User: The target is an acyl carrier protein from Flavobacteriaceae.

Target sequence: MPEKNIQEIIQASFTKILGHDDFELKNETTAKDIDGWDSITHMMIINDIEEKLGIKFKLMDLMGLKNIEDLNHIISSKLG

Starting nanobody, numbered sequentially along the chain: QVQLVESGGGLVQPGGSLRLSCAASRSLSDFFLTGWYRQAPGKERESVASHLDYLGTEYADSVKGRFTISRDNAKNTVYLQMNSLKPEDTAVYYCTTVDAETNKFSWGQGTQVTVSS

Modelled complex:
């Protein structure tokens, strides 16, 4: 799957779960940068991405997830 | 699949305290997130307190210093201790969990907390 399509899906999941689009998903973007991104909404976003892409994040994937760059890498690796 | 049953809500005066309980039908070790969110009439749901195994405990700014999340693994129960309650804490409080194996959310039916004179 093209990386541009993955980013669009991530953007949609964040917008859906957070209820706003006042953010930018740069590689270095973290939870501190986005209003409403907390531990509960974090897992809601992850679950939404799993449903949209048919993938599953394991605990070790989630433990290593610090920013959007990490999220993209994990998703890409699971899609092959 | 898990069932979550909240209890401990009620009517309390400003400045009072309540302890909410959330009894789970399975071991709490099955979840890597346990938490509480609330919804006031006519408002959006908001996160209150959570424990996520790999990030730790988090509180909404509006409750920080007043609310404490905890758990009793032997009773499969998550708690929310709410101190120094304010009228703006009035809401239905929901327990939530995330299954460590499936990443799926479960929510309870909610318990009403009303803070009023």
């Amino acid at each position: 799957m093209p990386e541009k399509n993955i980013q669009e899906i991530i953007q949609a999941s964040f917008t859906k779960i957070l209820g706003h689009d006042d953010f930018e998903l740069k590689n270095e973007t973290t939870a501190k940068d986005i209003d409403g991104w907390d531990s509960i909404t974090h897992m809601m976003i992850i679950n939404d991405i799993e449903e949209k892409l048919g993938i599953k994040f394991k605990l070790m994937d989630l433990m290593g997830l610090k920013n959007i760059e990490d999220l993209n890498h994990i998703i890409s690796s699971k899609l092959g | 699949q898990v069932q979550l049953v909240e209890s401990g809500g009620g009517l309390v005066q400003p400045g009072g305290s309540l302890r909410l309980s959330c009894a789970a039908s399975r071991s709490l070790s099955d979840f890597f997130l346990t938490g509480w969110y609330r919804q006031a009439p006519g408002k959006e749901r908001e996160s209150v307190a959570s424990h996520l195994d790999y990030l730790g405990t988090e509180y909404a700014d509006s409750v920080k210093g007043r609310f404490t999340i905890s758990r009793d693994n032997a009773k499969n129960t998550v708690y929310l201790q709410m101190n120094s309650l304010k009228p703006e804490d009035t809401a239905v409080y929901y327990c939530t969990t995330v299954d460590a194996e499936t990443n799926k959310f479960s929510w309870g039916q909610g318990t009403q907390v009303t803070v009023s004179s």

All structures and effects on binding discussed here come from a prediction model, not from laboratory measurement.

What happens on changing the binder's leucine 55 to threonine, valine 98 to phenylalanine and phenylalanine 105 to tryptophan?

Expert: Predicted affinity is far lower, so the starting sequence remains the working design. Val98 originally rests on the target's Met43, and Phe105 on its Ile40, Met43 and Met44. The variant has no reliable placement. Larger rings may crowd this hydrophobic patch, though no single change can be blamed.

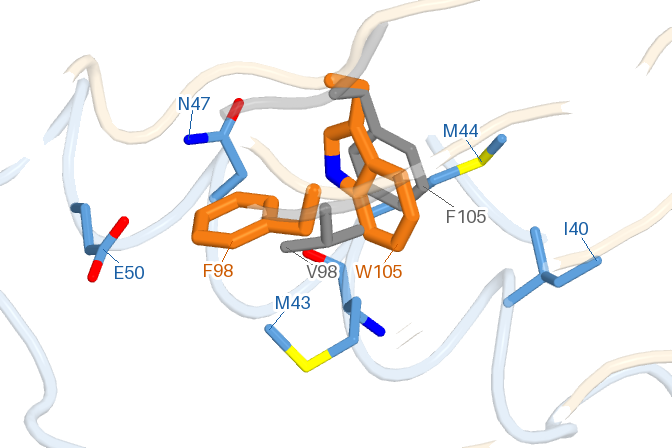
Phenylalanine 105 to tryptophan and valine 98 to phenylalanine, overlaid on the earlier pose, with old side chains gray, new ones orange and target residues, including Ile40, Met43 and Met44, blue. The close-ups each come from a single predicted structure, whose polar contacts are dashed; the description keeps to bonds found in a majority of the models.

User: What about leucine 55 to glycine with phenylalanine 105 to isoleucine?

Expert: The pair is predicted to destabilize the complex and is dropped. Leu55 only grazes the target's Ser39, whereas Phe105 covers nonpolar surface. Isoleucine may cover less, and glycine may loosen CDR2, but the new pose is too uncertain to tell.

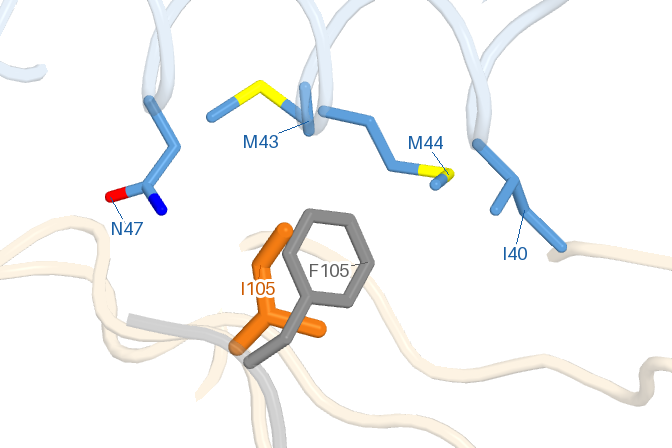
Phenylalanine 105 to isoleucine, beside target Ile40, Met43, Met44 and Asn47.

User: And phenylalanine 32 to threonine, leucine 33 to threonine and glutamate 101 to lysine?

Expert: Predicted affinity is much lower, and the working design stands. Phe32 and Leu33 normally share the target's Met43, while Glu101 hydrogen-bonds through its backbone to target Lys56. No dependable pose emerges. Small polar threonines could weaken the packing, and a lysine could repel Lys56.

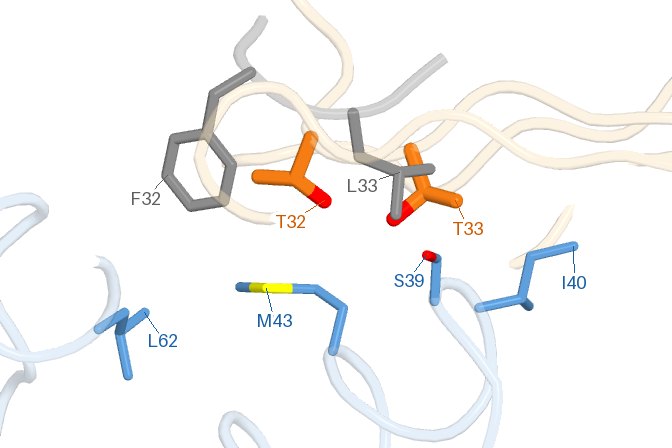
Leucine 33 to threonine and phenylalanine 32 to threonine, near target Ser39, Ile40, Met43 and Leu62.

User: How does leucine 55 to tryptophan fare?

Expert: It is predicted to stabilize the complex and enters the working design. Where leucine only brushes the target's Ser39, tryptophan lies against its Ala31, Trp37, Asp38, Ser39 and His42. The broad ring probably fills space that leucine leaves open. Elsewhere, binder Tyr37 gains contact with target Ile40 and Met44, while binder Tyr54 loses target Leu59.

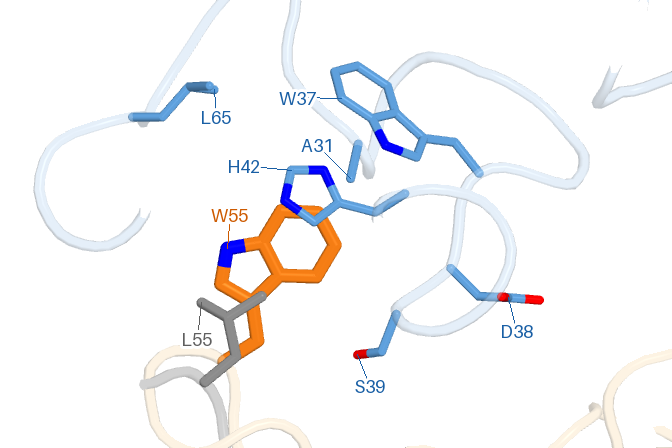
Leucine 55 to tryptophan, with target Ala31, Trp37, Asp38, Ser39 and His42.

User: What comes of phenylalanine 32 to isoleucine and glutamate 58 to glutamine?

Expert: Predicted affinity is higher, and both changes carry forward. Of the target's Met43, Leu59 and Leu62, which Phe32 touches, Ile32 keeps only Leu59, although binder Leu52 picks up Met43. Gln58 preserves the hydrogen bonds to the backbone and side chain of target Ser39. These contacts do not readily explain the gain.

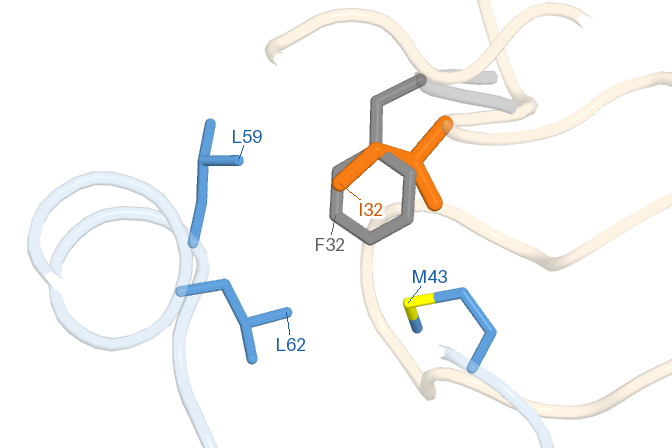
Phenylalanine 32 to isoleucine, near target Met43, Leu59 and Leu62.

User: What does asparagine 103 to leucine do?

Expert: It gives higher predicted affinity and is kept. The hydrogen bonds to target Glu50 and the backbone of Phe57 disappear, but the binder's backbone still bonds to target Asn47. Leucine retains contact with the target's Met43 and adds Phe57, Lys58 and Leu62, suggesting that this spot rewards nonpolar packing over polar bonds. Binder Ile32 also reaches target Met43, and binder Phe105 target Ile40.

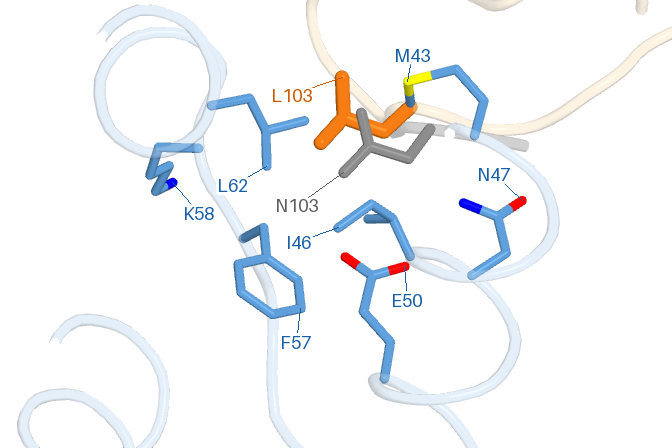
Asparagine 103 to leucine, among target Met43, Asn47, Glu50, Phe57, Lys58 and Leu62.

User: How about serine 50 to aspartate with tyrosine 54 to isoleucine?

Expert: These are predicted to destabilize the complex greatly, so neither stays. Asp50 still touches target Ile40 and adds a hydrogen bond to Ser39, but burying a charge there may cost more than the bond returns. Ile54 keeps the target's Leu62 and Met63 while losing Leu59 and the hydrogen bond to His42. Either change could be responsible.

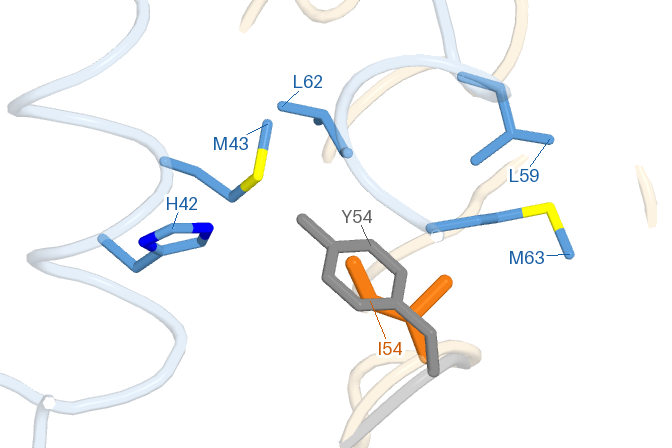
Tyrosine 54 to isoleucine, beside target His42, Leu59, Leu62 and Met63.

User: And threonine 34 to tyrosine, tyrosine 54 to phenylalanine and threonine 96 to leucine?

Expert: Together they are predicted to stabilize the complex, and all join the working design. Leu96 settles against target Ile40, which threonine scarcely reaches, while position 34 has no steady target contact before or after. Phe54 holds the target's Leu62 and Met63 but gives up Leu59 and the His42 hydrogen bond, so that bond appears dispensable. Binder Leu52 and Phe105 lose target Met43 and Ile40, respectively. Leucine's nonpolar packing may help, but the trial does not isolate it.

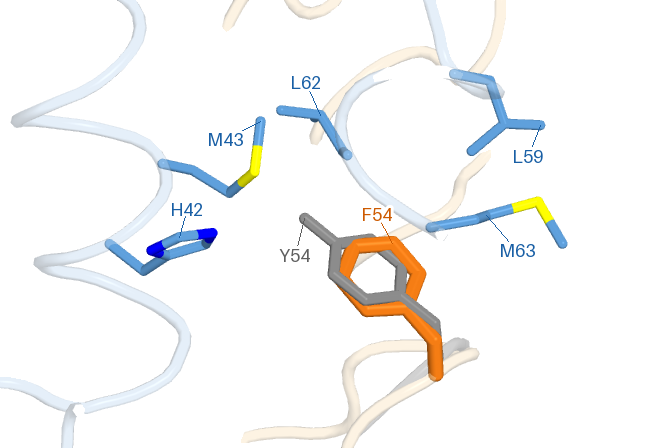
Tyrosine 54 to phenylalanine, beside target His42, Leu59, Leu62 and Met63.

User: What happens with serine 50 to leucine alone?

Expert: Predicted affinity is far lower, so serine stays. Ser50 sits against target Ile40, and with leucine there the binder cannot be placed reliably. A hydrophobic neighbor does not always invite a larger hydrophobic partner: this position probably lacks room, which would also fit the aspartate trial.

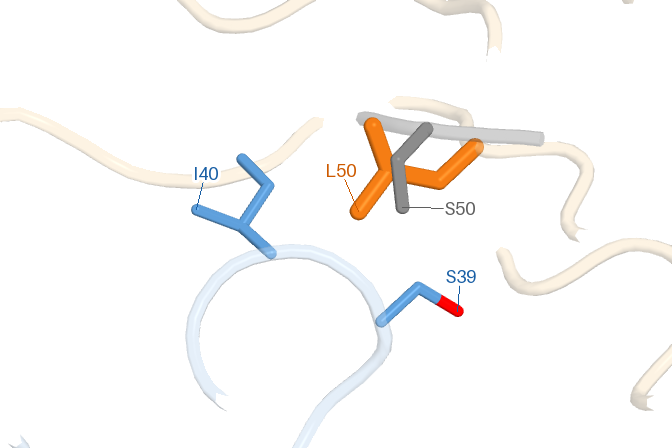
Serine 50 to leucine, next to target Ser39 and Ile40.

User: What about tryptophan 55 to glutamate, threonine 102 to glutamate and leucine 103 to valine?

Expert: The set is predicted to destabilize the complex severely and is discarded. Glu55 merely skims target Ser39, forfeiting the ring's broad contact. Val103 keeps the backbone bond to the target's Asn47 and contact with Leu62, but loses Met43, Phe57 and Lys58. Binder Tyr37 also leaves target Ile40 and Met44. The lost packing probably outweighs a new backbone hydrogen bond from Glu102 to target Lys56.

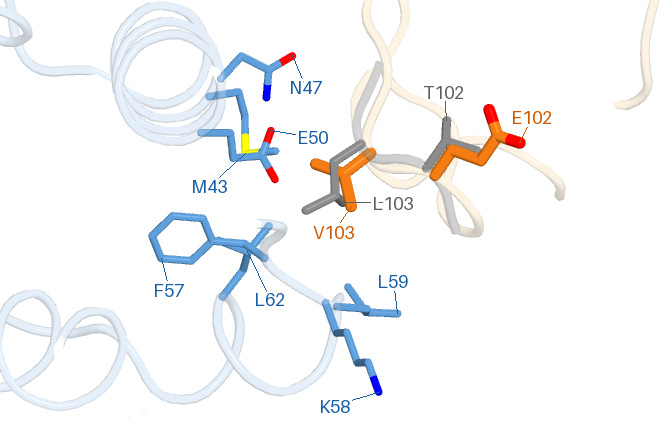
Leucine 103 to valine and threonine 102 to glutamate, near target Met43, Asn47, Phe57, Lys58 and Leu62.

User: What is the effect of glutamine 58 to glutamate?

Expert: Predicted affinity is about the same, and Gln58 remains. Both side chains hydrogen-bond to the backbone and side chain of target Ser39, so bonding seems to matter more here than charge. This reversal also hints that the earlier paired gain owes more to Ile32.

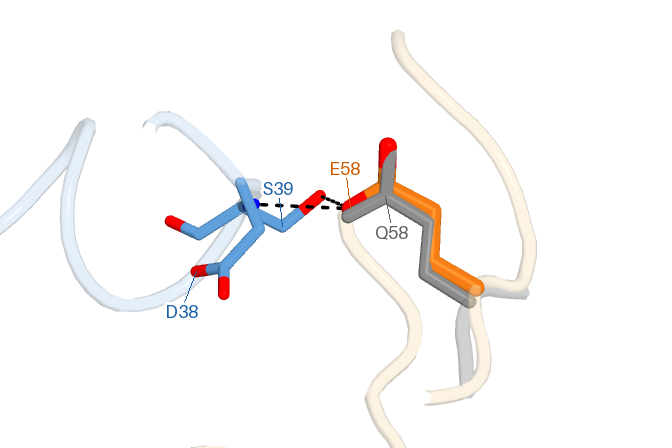
Glutamine 58 to glutamate, with target Asp38 and Ser39.

User: And alanine 100 to serine?

Expert: The complex's predicted stability is essentially unchanged, so alanine is retained. Either residue only brushes target Leu59, and the added hydroxyl finds no partner on the target. Binder Leu52 regains target Met43 without evident benefit.

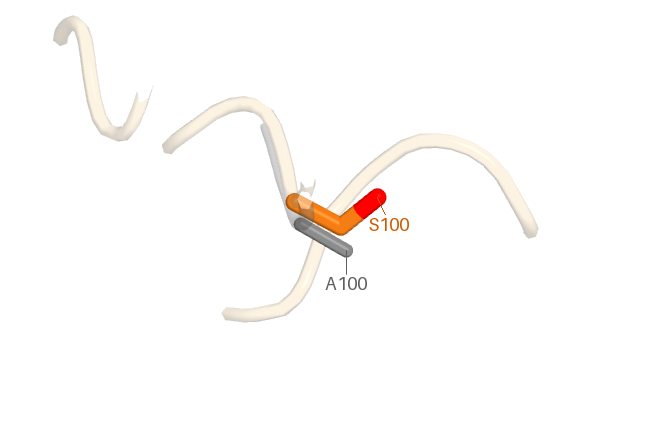
Alanine 100 to serine, with no target residue close enough to draw.

User: How do isoleucine 32 to glutamine, glycine 56 to tyrosine and phenylalanine 105 to leucine fare?

Expert: They give much lower predicted affinity and are set aside. In the working design, Ile32 meets the target's Met43 and Leu59, Phe105 covers its Met43, Met44 and Asn47, and Gly56 grazes its Ser39. The variant's pose is uncertain. Added polarity at 32, crowding at 56 and the missing ring at 105 are all plausible causes.

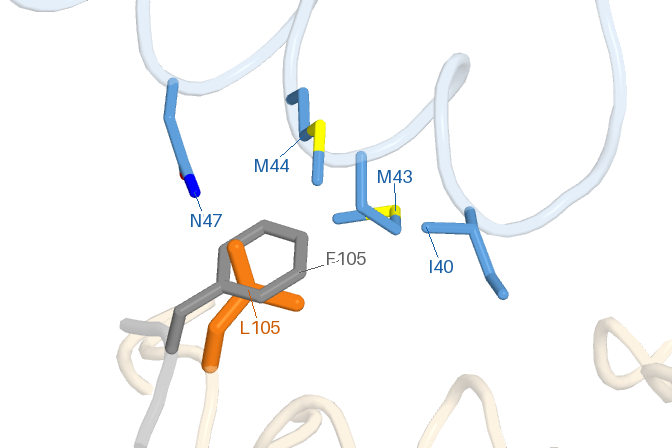
Phenylalanine 105 to leucine, beside target Ile40, Met43, Met44 and Asn47.

User: What follows from serine 50 to arginine and glycine 56 to alanine?

Expert: The pair is predicted to destabilize the complex sharply and is not adopted. The original small residues lie by the target's Ile40 and Ser39, respectively, and the variant finds no trustworthy pose. Long, charged arginine fits the idea of crowding at 50, though alanine may contribute.

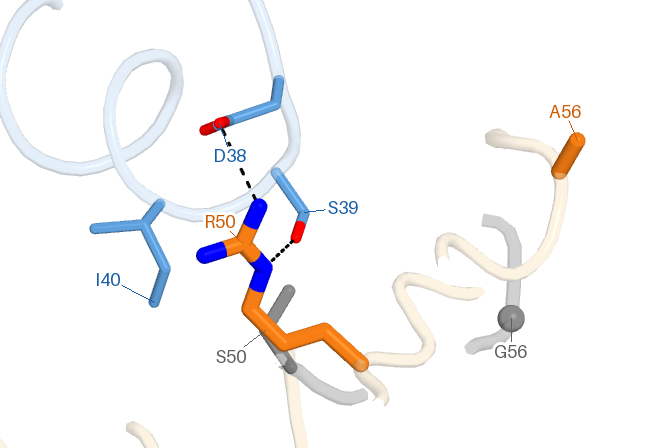
Serine 50 to arginine and glycine 56 to alanine, near target Asp38, Ser39 and Ile40.

User: What about isoleucine 32 to arginine, phenylalanine 54 to glycine and valine 98 to leucine?

Expert: Predicted affinity is far lower, leaving the working design as it is. Between them, the original residues cover the target's Met43, Leu59, Leu62 and Met63. The new contacts cannot be read reliably, but arginine brings charge to a nonpolar surface, glycine removes a ring, and leucine may overfill valine's space.

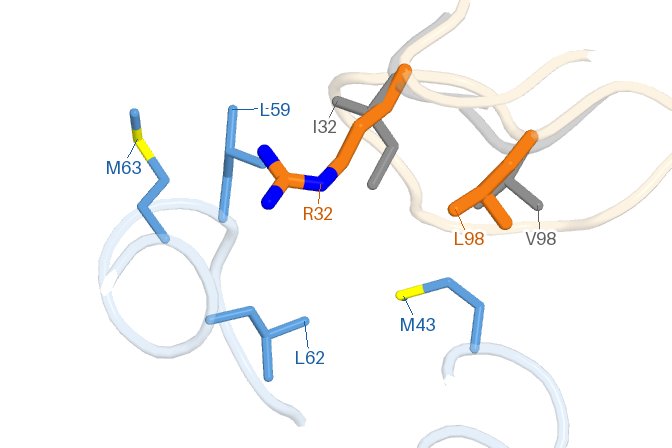
Isoleucine 32 to arginine and valine 98 to leucine, with target Met43, Leu59, Leu62 and Met63.

User: And leucine 33 to valine with phenylalanine 105 to arginine?

Expert: This combination is predicted to destabilize the complex strongly and is dropped. Leu33 spans the target's Ser39, Ile40 and Met43, and binder Phe105 also leans on Met43. With no credible pose, I can only infer that valine may be too short and arginine poorly suited to the methionine patch.

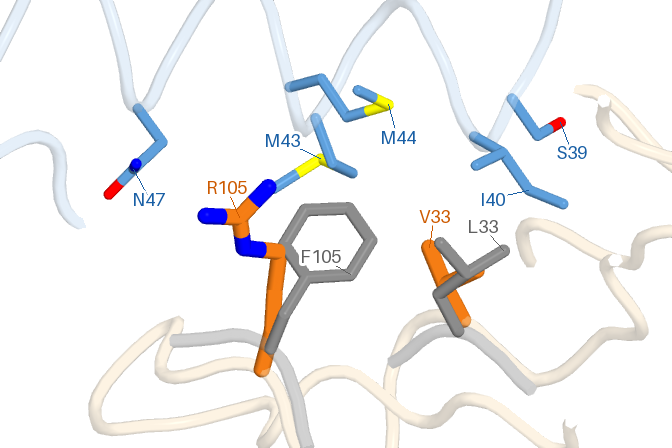
Leucine 33 to valine and phenylalanine 105 to arginine, near target Ser39, Ile40, Met43 and Met44.

User: What comes of leucine 33 to tyrosine, leucine 96 to phenylalanine and threonine 102 to serine?

Expert: Much lower predicted affinity results, so none is kept. Both leucines press against target Ile40, while Thr102 has no steady target contact. The aromatic replacements may be too bulky around Ile40, though the variant's placement is too doubtful to confirm this.

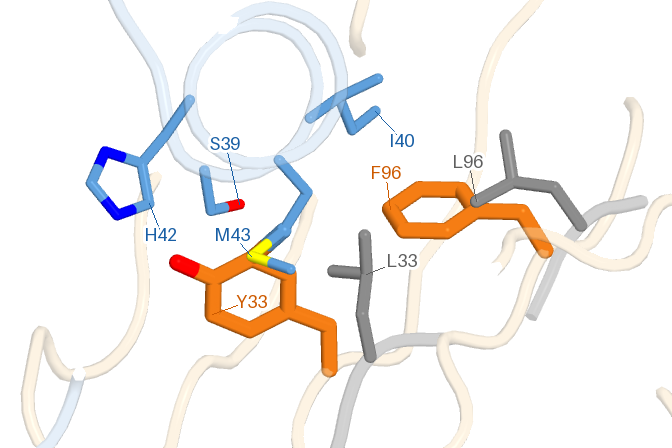
Leucine 33 to tyrosine and leucine 96 to phenylalanine, beside target Ser39, Ile40, His42 and Met43.

User: What does alanine 100 to methionine do?

Expert: Predicted affinity hardly moves, and alanine stays. Methionine makes fuller contact with target Leu59, and target Met43 gains binder Leu52 but loses binder Ile32. The extra reach may simply trade one contact for another.

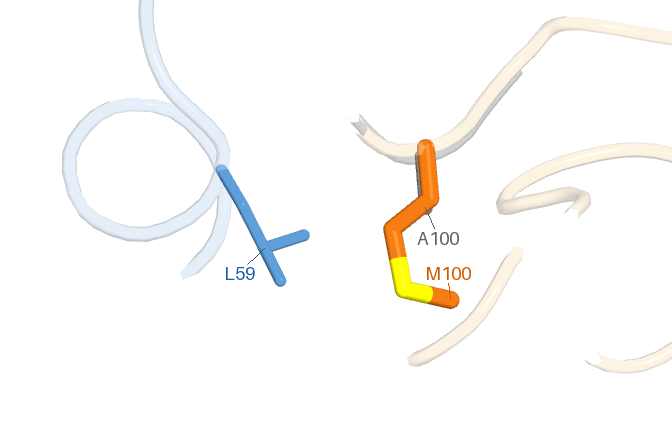
Alanine 100 to methionine, next to target Leu59.

User: Which design is best overall, and what does this target want from a binder?

Expert: The best carries Ile32, Tyr34, Phe54, Trp55, Gln58, Leu96 and Leu103. Its predicted affinity is far higher than the starting design's, and its interface is modelled with confidence.

Final sequence: QVQLVESGGGLVQPGGSLRLSCAASRSLSDFILYGWYRQAPGKERESVASHLDFWGTQYADSVKGRFTISRDNAKNTVYLQMNSLKPEDTAVYYCLTVDAETLKFSWGQGTQVTVSS

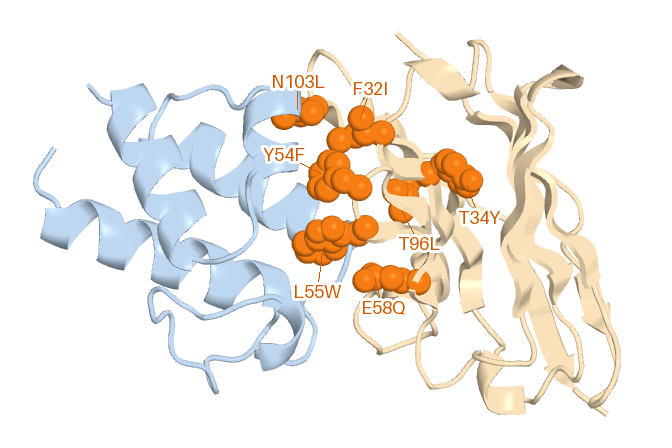
The whole final complex, with the target pale blue, the binder pale orange and side chains that differ from the start as orange spheres.

The predictions favor closely fitted nonpolar cover for the target's Ile40, Met43 and Met44, supplied by binder Leu33, Tyr37, Leu96, Val98, Phe105 and Trp107. Binder Ile32, Phe54 and Leu103 extend that cover across the target's Phe57, Leu59, Leu62 and Met63. The clearest evidence from single changes supports a broad tryptophan ring at 55 and leucine at 103.

Polar contacts complete the modelled interface. Binder Ser47 hydrogen-bonds to target Asp38, either glutamine or glutamate at 58 bonds to target Ser39, and binder Lys104 forms a salt bridge with target Glu50, though it also lies near the like-charged Lys56. Binder position 100 tolerates alanine, serine or methionine.

The predictions favor keeping binder position 50 small. Less certainly, because these changes come in groups, they argue against polar or charged residues at 32, shortening Leu33 or Leu103, adding bulk at 33, 56, 96 or 98, and replacing Phe105.